Side-chain swaps in a nanobody against ribonuclease VapC

A tyrosine on one of the target's helices sits in the middle of this binding site, with several nanobody side chains gathered around it. The target is ribonuclease VapC from a Nitrososphaerota archaeon, possibly a single domain of it. All structures and binding effects here are model predictions, and experiments might show something different.

Target sequence: MKIFIDTSVLSDLKLPEVADEMVKRRLGADEFYLSAITHFQVLWGYSSAGLSAEKYERLLEVTEMGIAPVTRLDSEEAARMKPKRGDLLDALIAACVKRHDANIWTSDKDFLKFLPKARTRLV

Starting nanobody: QVQLQESGGGLVQPGGSLRLSCSASGSLSGIFLVGWYRQALGKQRELVANIVFGLDINYIDSVKGRFTISRDNAKNMVYLQMNSLKPEDTAVYFCNAKAFGRGLSPGEKDYWGQGTQVTVSS

Predicted complex (target, then binder):
Amino acid sequence: MKIFIDTSVLSDLKLPEVADEMVKRRLGADEFYLSAITHFQVLWGYSSAGLSAEKYERLLEVTEMGIAPVTRLDSEEAARMKPKRGDLLDALIAACVKRHDANIWTSDKDFLKFLPKARTRLV
Amino acid sequence: QVQLQESGGGLVQPGGSLRLSCSASGSLSGIFLVGWYRQALGKQRELVANIVFGLDINYIDSVKGRFTISRDNAKNMVYLQMNSLKPEDTAVYFCNAKAFGRGLSPGEKDYWGQGTQVTVSS
């Protein structure tokens, strides 16, 4: 199974119990991803704060995090979701999650506008 | 809209401690940075501490080892534990949050509390 990580739960990846879960899931052939949109959000946030994203990049390496590209199909699916202006990036992320038949780990309840509860792990 | 409300300011003797709290409410989606700024009388507002994506915690040099920023996501609270307070820490302390600009709005959204006075004097 593919599992997408949202910006809101990045710090949880450092918790020992979460790290142990990720190892066990990889042994069961699960894969962890950020969408390219999520990756953009993090880099933009660090840039806006005037900070180096070095700790974030190291976290991606240590956790073996993949980056899933945004495709034409994701754009078409996100448009069909009819997102409001405040939800445009969430809709694109959700379309990417849906195309991969994946789950998302997030503390952001707004993803429930676009993804079923069965695909969403709220932390 | 995000509403931030500080509490915990007051008068304290040098060497004392205070814990500031910041309650966040409203539309909290997309908040990626929380922090504390302070403004002493006649001075510019300056950063004190922040947490970025929960990954980076930063302090200005003058408060390192004395102040600790933390957050409780379940309660939507941000704290600033201030120990070994000095007269130069006297200021109005502001809670700050930054969120992604939603939709087609340019830039990030900045949210500020009203501020809480901290006074360190004998």

Numbering runs sequentially along each chain, without an antibody scheme. The tyrosine is the target's Tyr46, touched at the start by the binder's Val52, Phe53 and Asp56 in CDR2. Every swap is made in the binder, on the best design so far, called the incumbent.

Is G54S+D56Y, in CDR2, worth making? Probably not; binding is predicted to fall sharply. The binder's Asp56 hydrogen-bonds to the target's Tyr46 and forms a salt bridge with its Lys55, while Gly54 grazes the target's Ser11 and Lys14. The variant has no reliable docking arrangement. A bulky ring or the loss of glycine's flexibility could be responsible.

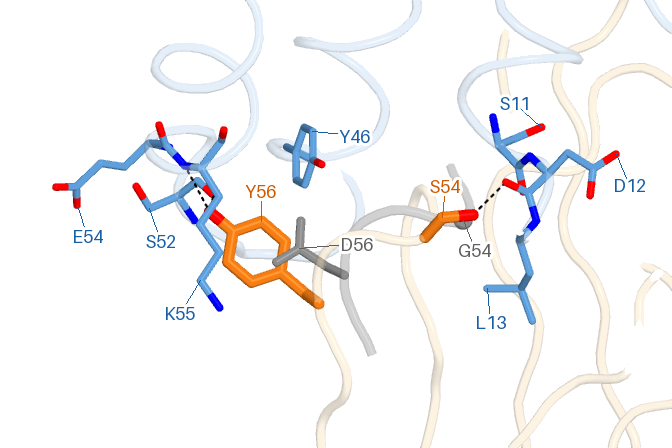
G54S+D56Y near the target's Ser11, Tyr46 and Lys55, with old side chains gray, new ones orange and target residues blue. Only one of the repeated predictions is pictured each time, with dashes for its possible hydrogen bonds; the discussion ignores those that don't recur across predictions.

Would V52K+E108G make a stronger or a weaker candidate? Much weaker, the prediction suggests. The binder's Val52 rests against the target's Tyr46 and Leu51, and Glu108 in CDR3 hydrogen-bonds to the target's Ser48. Putting a charge on a greasy patch while deleting a polar partner may explain why no dependable pose emerges.

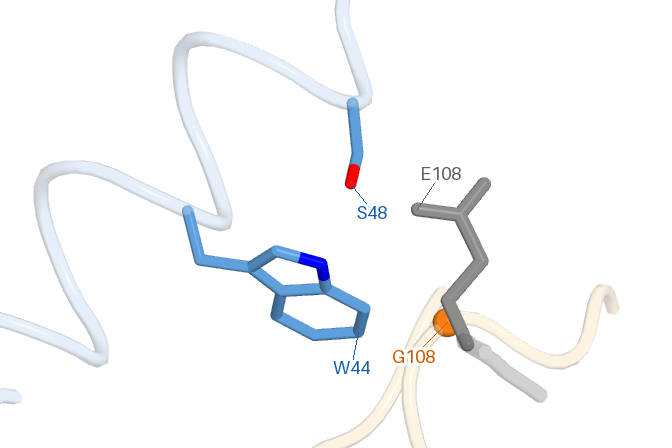
E108G by the target's Trp44 and Ser48, with the variant laid onto the earlier pose.

Is the binder worse after G30H+D56T? No, it is predicted to bind better, and this variant becomes the incumbent. In CDR1, His30 brushes the target's Asp90, Asp108 and Asp110, where glycine made no lasting contact. The binder's Thr56 keeps the hydrogen bond and packing with the target's Tyr46 but gives up the salt bridge. That bridge therefore seems dispensable, though neither swap can claim the gain alone.

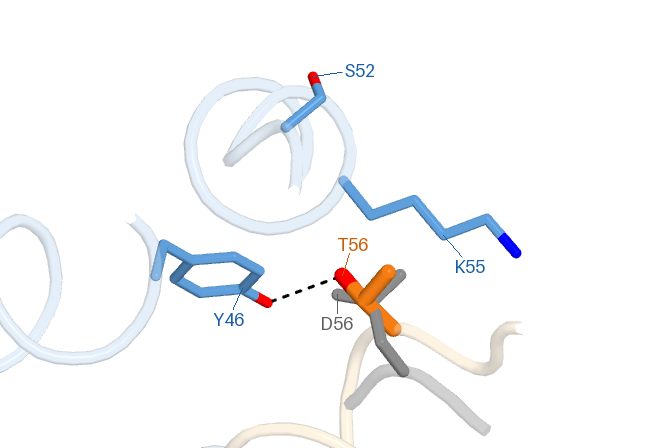
D56T beside the target's Tyr46, Ser52 and Lys55.

Does F32Y+L55F pay off? Probably not; a large loss of binding is predicted, with no convincing pose. The binder's Phe32 lies on the target's Gly45, and Leu55 nestles among the target's Leu10, Lys14, Tyr56 and Leu59. Both swaps enlarge a side chain already in contact, so crowding is plausible.

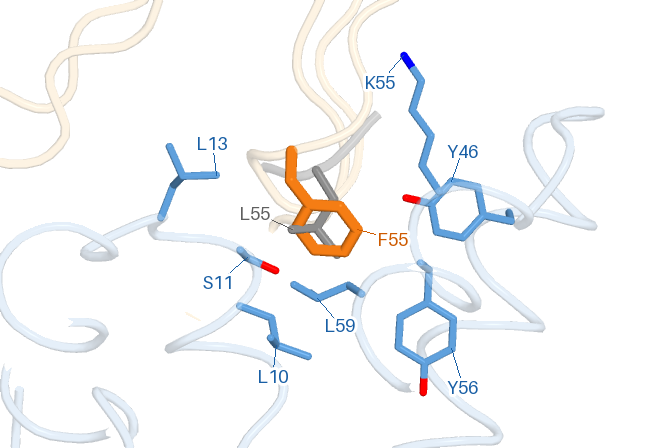
L55F among the target's Leu10, Tyr56 and Leu59.

Should L33N+R102K strengthen or weaken the candidate? Strengthen it, by prediction, so both swaps carry forward. In CDR3, Lys102 settles against the target's Gly86, whereas the incumbent's arginine has no stable partner. Asn33 in CDR1 only skims the target's Ala49, as leucine did, and the binder's Arg71 gains a hydrogen bond to the target's Ser11. These modest changes do not reveal which swap matters.

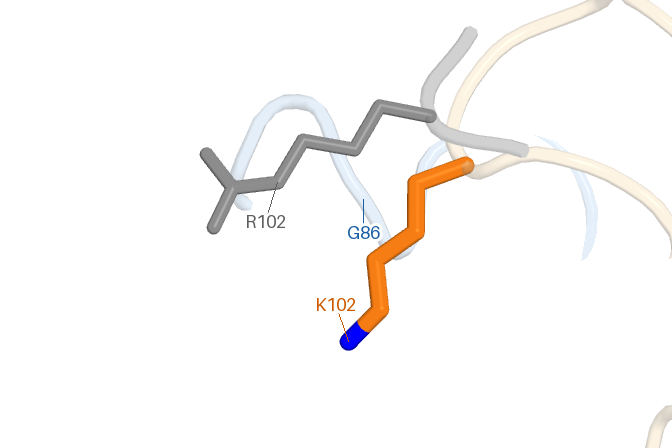
R102K next to the target's Gly86.

Does V52P+F53Y leave a worse binder than the incumbent? Yes, far worse in the model. The binder's Phe53 normally packs against the target's Thr7, Val42, Gly45 and Tyr46. Now the pose shifts: Tyr53 lies by the target's Ser11, Asp12 and Leu15, Pro52 leaves the target's Tyr46, and the binder's Leu55 loses much of its packing. Proline's rigidity or the added hydroxyl may unseat the loop.

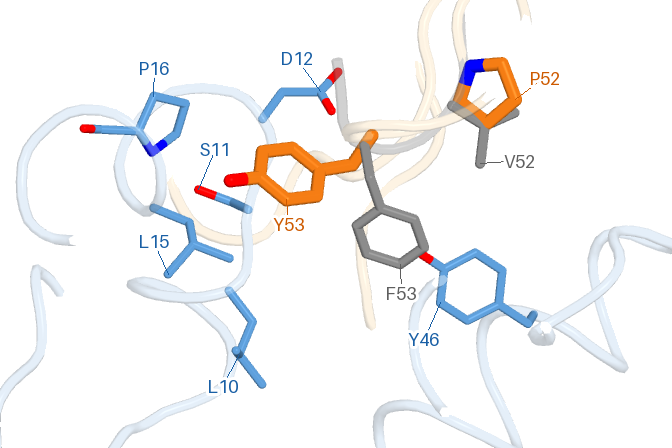
V52P+F53Y near the target's Ser11, Asp12, Leu15 and Tyr46, with the old binder laid onto the new pose.

Is there anything to gain from T56D+G103S? Probably not; binding is predicted to drop. The binder's Asp56 restores the salt bridge to the target's Lys55. Ser103 presses on the target's Arg85, which glycine only grazed, and the binder's Lys102 pairs with the target's Asp90. The added contacts do not explain the loss, but again the bridge to Lys55 comes with the weaker design.

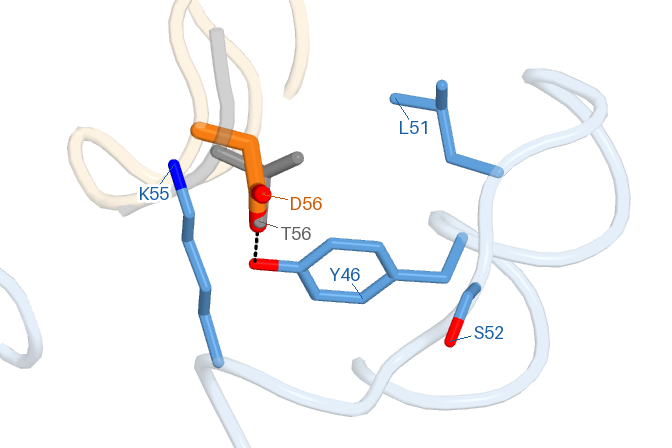
T56D beside the target's Tyr46 and Lys55.

Is F100L+G101S, in CDR3, a stronger or a weaker candidate? Stronger, by prediction, and it takes over as incumbent. Leu100 keeps phenylalanine's contacts with the target's Gln41 and Trp44 and also reaches its Thr7. Ser101 lightly touches the target's Gln41 and Leu89, where glycine had no steady partner. The binder's Lys102 gains backbone hydrogen bonds with the target's Leu88 and Leu89 and a salt bridge to its Asp90. Together the swaps may let the loop seat more closely.

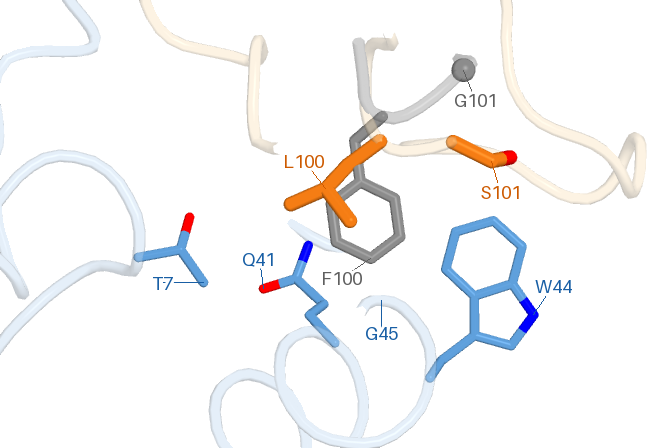
F100L+G101S by the target's Thr7, Gln41 and Trp44.

Is binding any worse with S105D+K109P? No, it is predicted to be about the same, and the incumbent stays. The binder's Asp105 adds a hydrogen bond to the backbone of the target's Gly86, while position 109 stays clear of the target with either residue. An exposed hydrogen bond may barely repay the water it displaces.

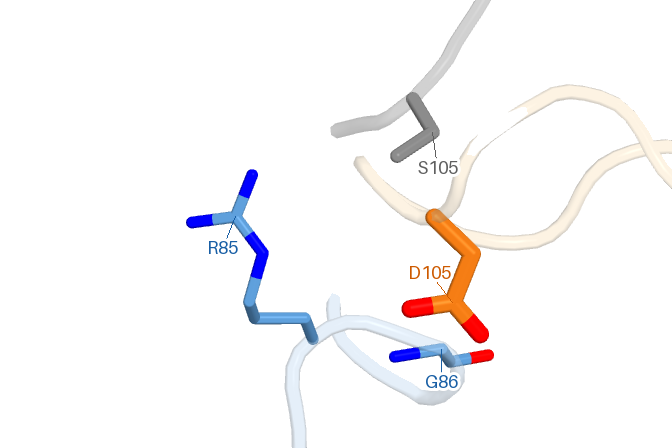
S105D near the target's Arg85 and Gly86.

Is F53L+L55V worthwhile? Probably not; predicted binding falls steeply. Both CDR2 side chains stay hydrophobic but shrink, and the variant finds no trustworthy pose. Phe53's fit over the target's Val42 and Gly45, or Leu55's reach toward the target's Leu10 and Leu59, may need the full side chain.

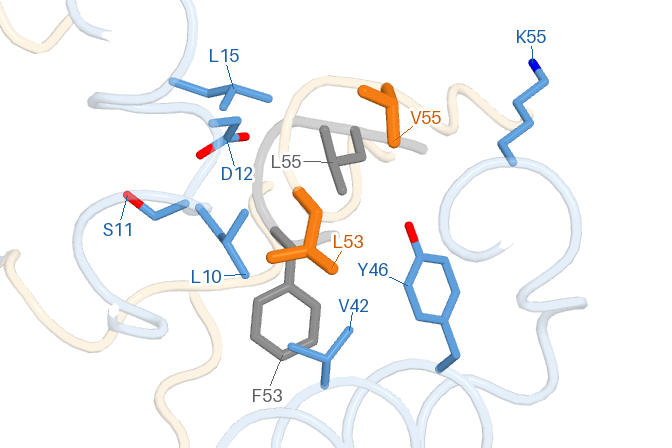
F53L+L55V near the target's Leu10, Val42 and Tyr46.

Would L55Q+E108I be stronger or weaker? Far weaker, the model suggests, and its placement is uncertain. Glutamine brings a polar amide to the largely hydrophobic patch that Leu55 fills. Isoleucine cannot make Glu108's hydrogen bond to the target's Ser48. Either mismatch could be enough.

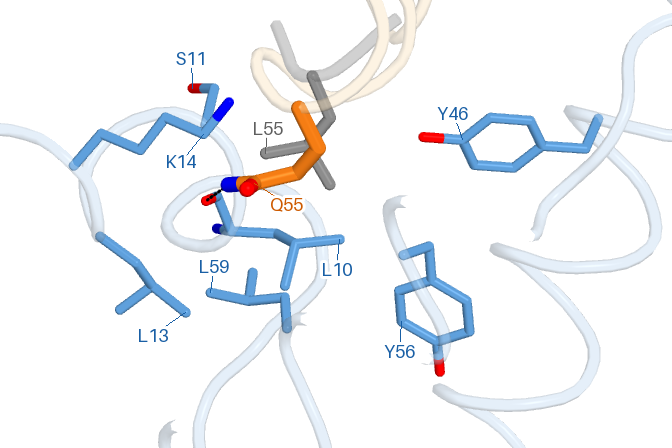
L55Q among the target's Leu10, Lys14, Tyr56 and Leu59.

Is the binder worse off with S29A+F32R, in CDR1? Yes, it is predicted to bind less well. Ala29 leans on the target's Asp108 just as serine did, but Arg32 loses phenylalanine's contact with the target's Gly45. The binder's Glu108 also loses its bond to the target's Ser48. Glycine leaves a flat spot on a helix, which a ring probably covers better than a flexible, charged chain.

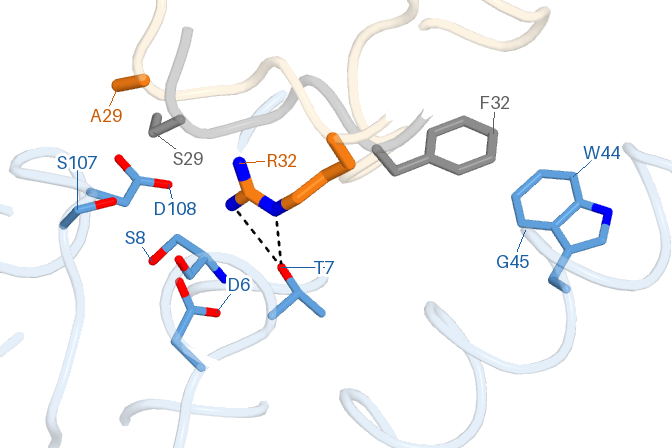
S29A+F32R near the target's Gly45, Ser107 and Asp108.

Is V52W+G103D worth adopting? Probably not; a large fall in binding is expected, and no credible pose appears. Tryptophan may be too big for Val52's place against the target's Tyr46. Aspartate also adds bulk and charge where the binder's Gly103 skirts the target's Arg85, Gly86 and Leu88.

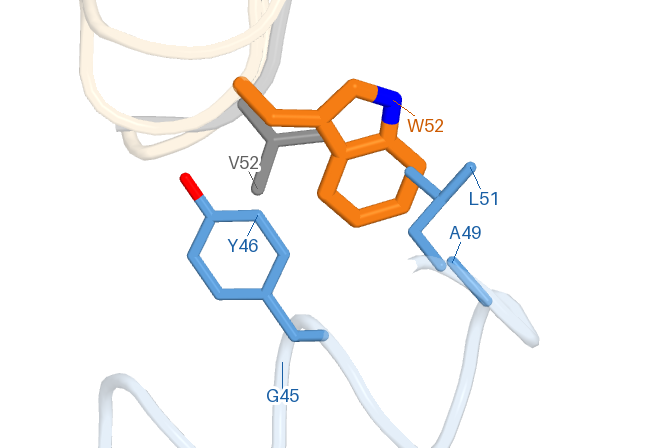
V52W beside the target's Tyr46, Ala49 and Leu51.

Does L55Y+T56M give a stronger or a weaker candidate? A much weaker one in the prediction, without a settled pose. Tyrosine may overfill Leu55's niche by the target's Leu10 and Leu59. Methionine lacks the hydroxyl that lets Thr56 hydrogen-bond to the target's Tyr46.

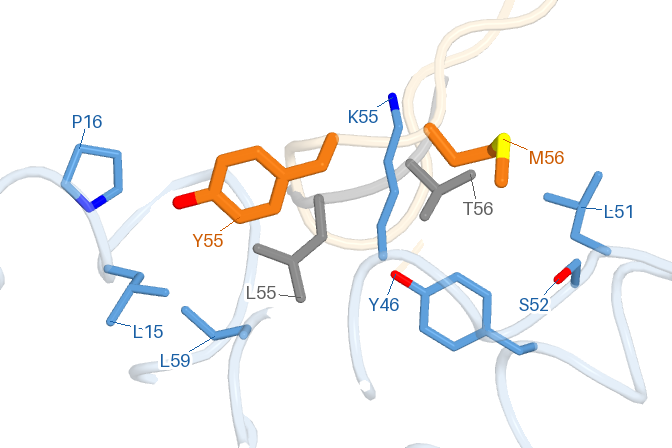
L55Y+T56M near the target's Tyr46, Lys55 and Leu59.

Does F32Q+L104W bind worse than the incumbent? Yes, according to the model. In CDR3, Trp104 keeps leucine's contact with the target's Leu88 and adds its Arg85, but the binder's Gln32 hardly meets the target's Gly45. As with arginine at 32, the binder's Leu100 leaves the target's Trp44 and Glu108 loses the target's Ser48, hinting that Phe32 steadies this region.

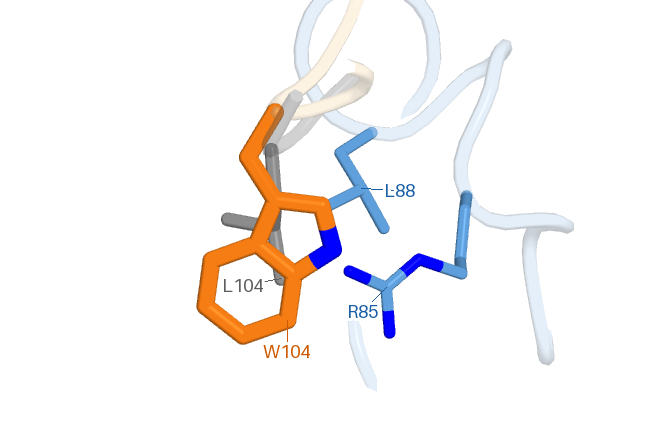
L104W against the target's Arg85 and Leu88.

Is F53V+N58R a useful pair? Probably not; binding is predicted to fall a long way. The binder's Val53 still touches the target's Val42, Gly45 and Tyr46 but no longer reaches its Thr7. Arg58 keeps asparagine's contact with the target's Leu51 and adds a hydrogen bond to the backbone of its Ala49. That bond apparently cannot offset the smaller side chain at 53 and the loss of Glu108's bond to the target's Ser48.

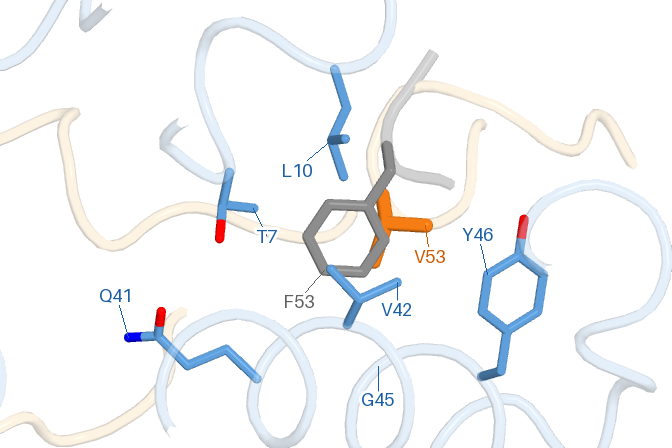
F53V by the target's Thr7, Val42, Gly45 and Tyr46.

Would V52Y+F53H prove stronger or weaker? Much weaker, by prediction, with no well-defined pose. Tyrosine may crowd the target's Tyr46, where valine fits, and histidine offers a smaller, more polar ring to the surface Phe53 covers.

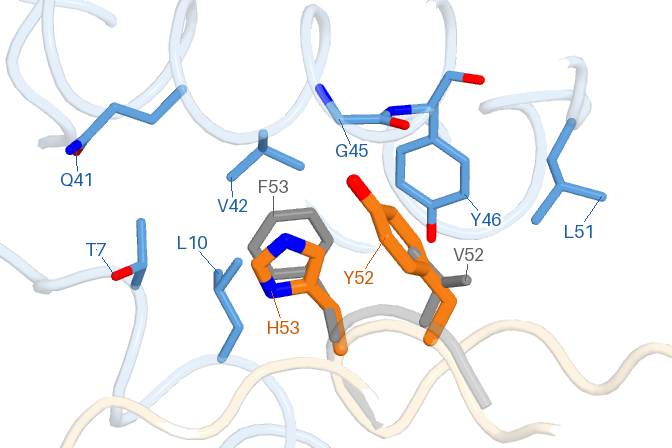
V52Y+F53H near the target's Val42, Tyr46 and Leu51.

The best design overall carries G30H+L33N+D56T+F100L+G101S+R102K. It is predicted to bind far better than the start, with a confidently modelled interface.

Final nanobody: QVQLQESGGGLVQPGGSLRLSCSASGSLSHIFNVGWYRQALGKQRELVANIVFGLTINYIDSVKGRFTISRDNAKNMVYLQMNSLKPEDTAVYFCNAKALSKGLSPGEKDYWGQGTQVTVSS

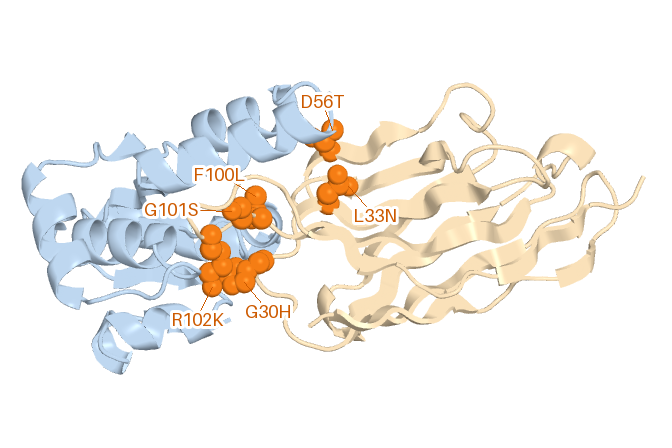
The final complex, with the target pale blue, the binder pale orange and side chains that differ from the start as orange spheres.

The predictions favor a closely fitted hydrophobic CDR2: a small Val52 against the target's Tyr46, Phe53 over its Thr7, Val42 and Gly45, and Leu55 by its Leu10, Tyr56 and Leu59. Beside them they favor a small hydrogen-bonding residue, Thr56, for the target's Tyr46. The binder's Phe32 covers the target's Gly45, while Leu100 and Glu108 meet the target's Trp44, with Glu108 also bonding to its Ser48.

The target's acidic patch appears to suit polar and basic partners. In the final model, the binder's His30 hydrogen-bonds to the target's Asp108, and Lys102 forms salt bridges with its Asp90 and Asp110 while pairing backbones with its Leu88 and Leu89.

Since swaps came in pairs, individual roles remain inferences. Still, the predictions argue against resizing or adding polarity at binder positions 52, 53 and 55, replacing Phe32 or Glu108, enlarging Gly103, or counting on an extra salt bridge or hydrogen bond to improve binding.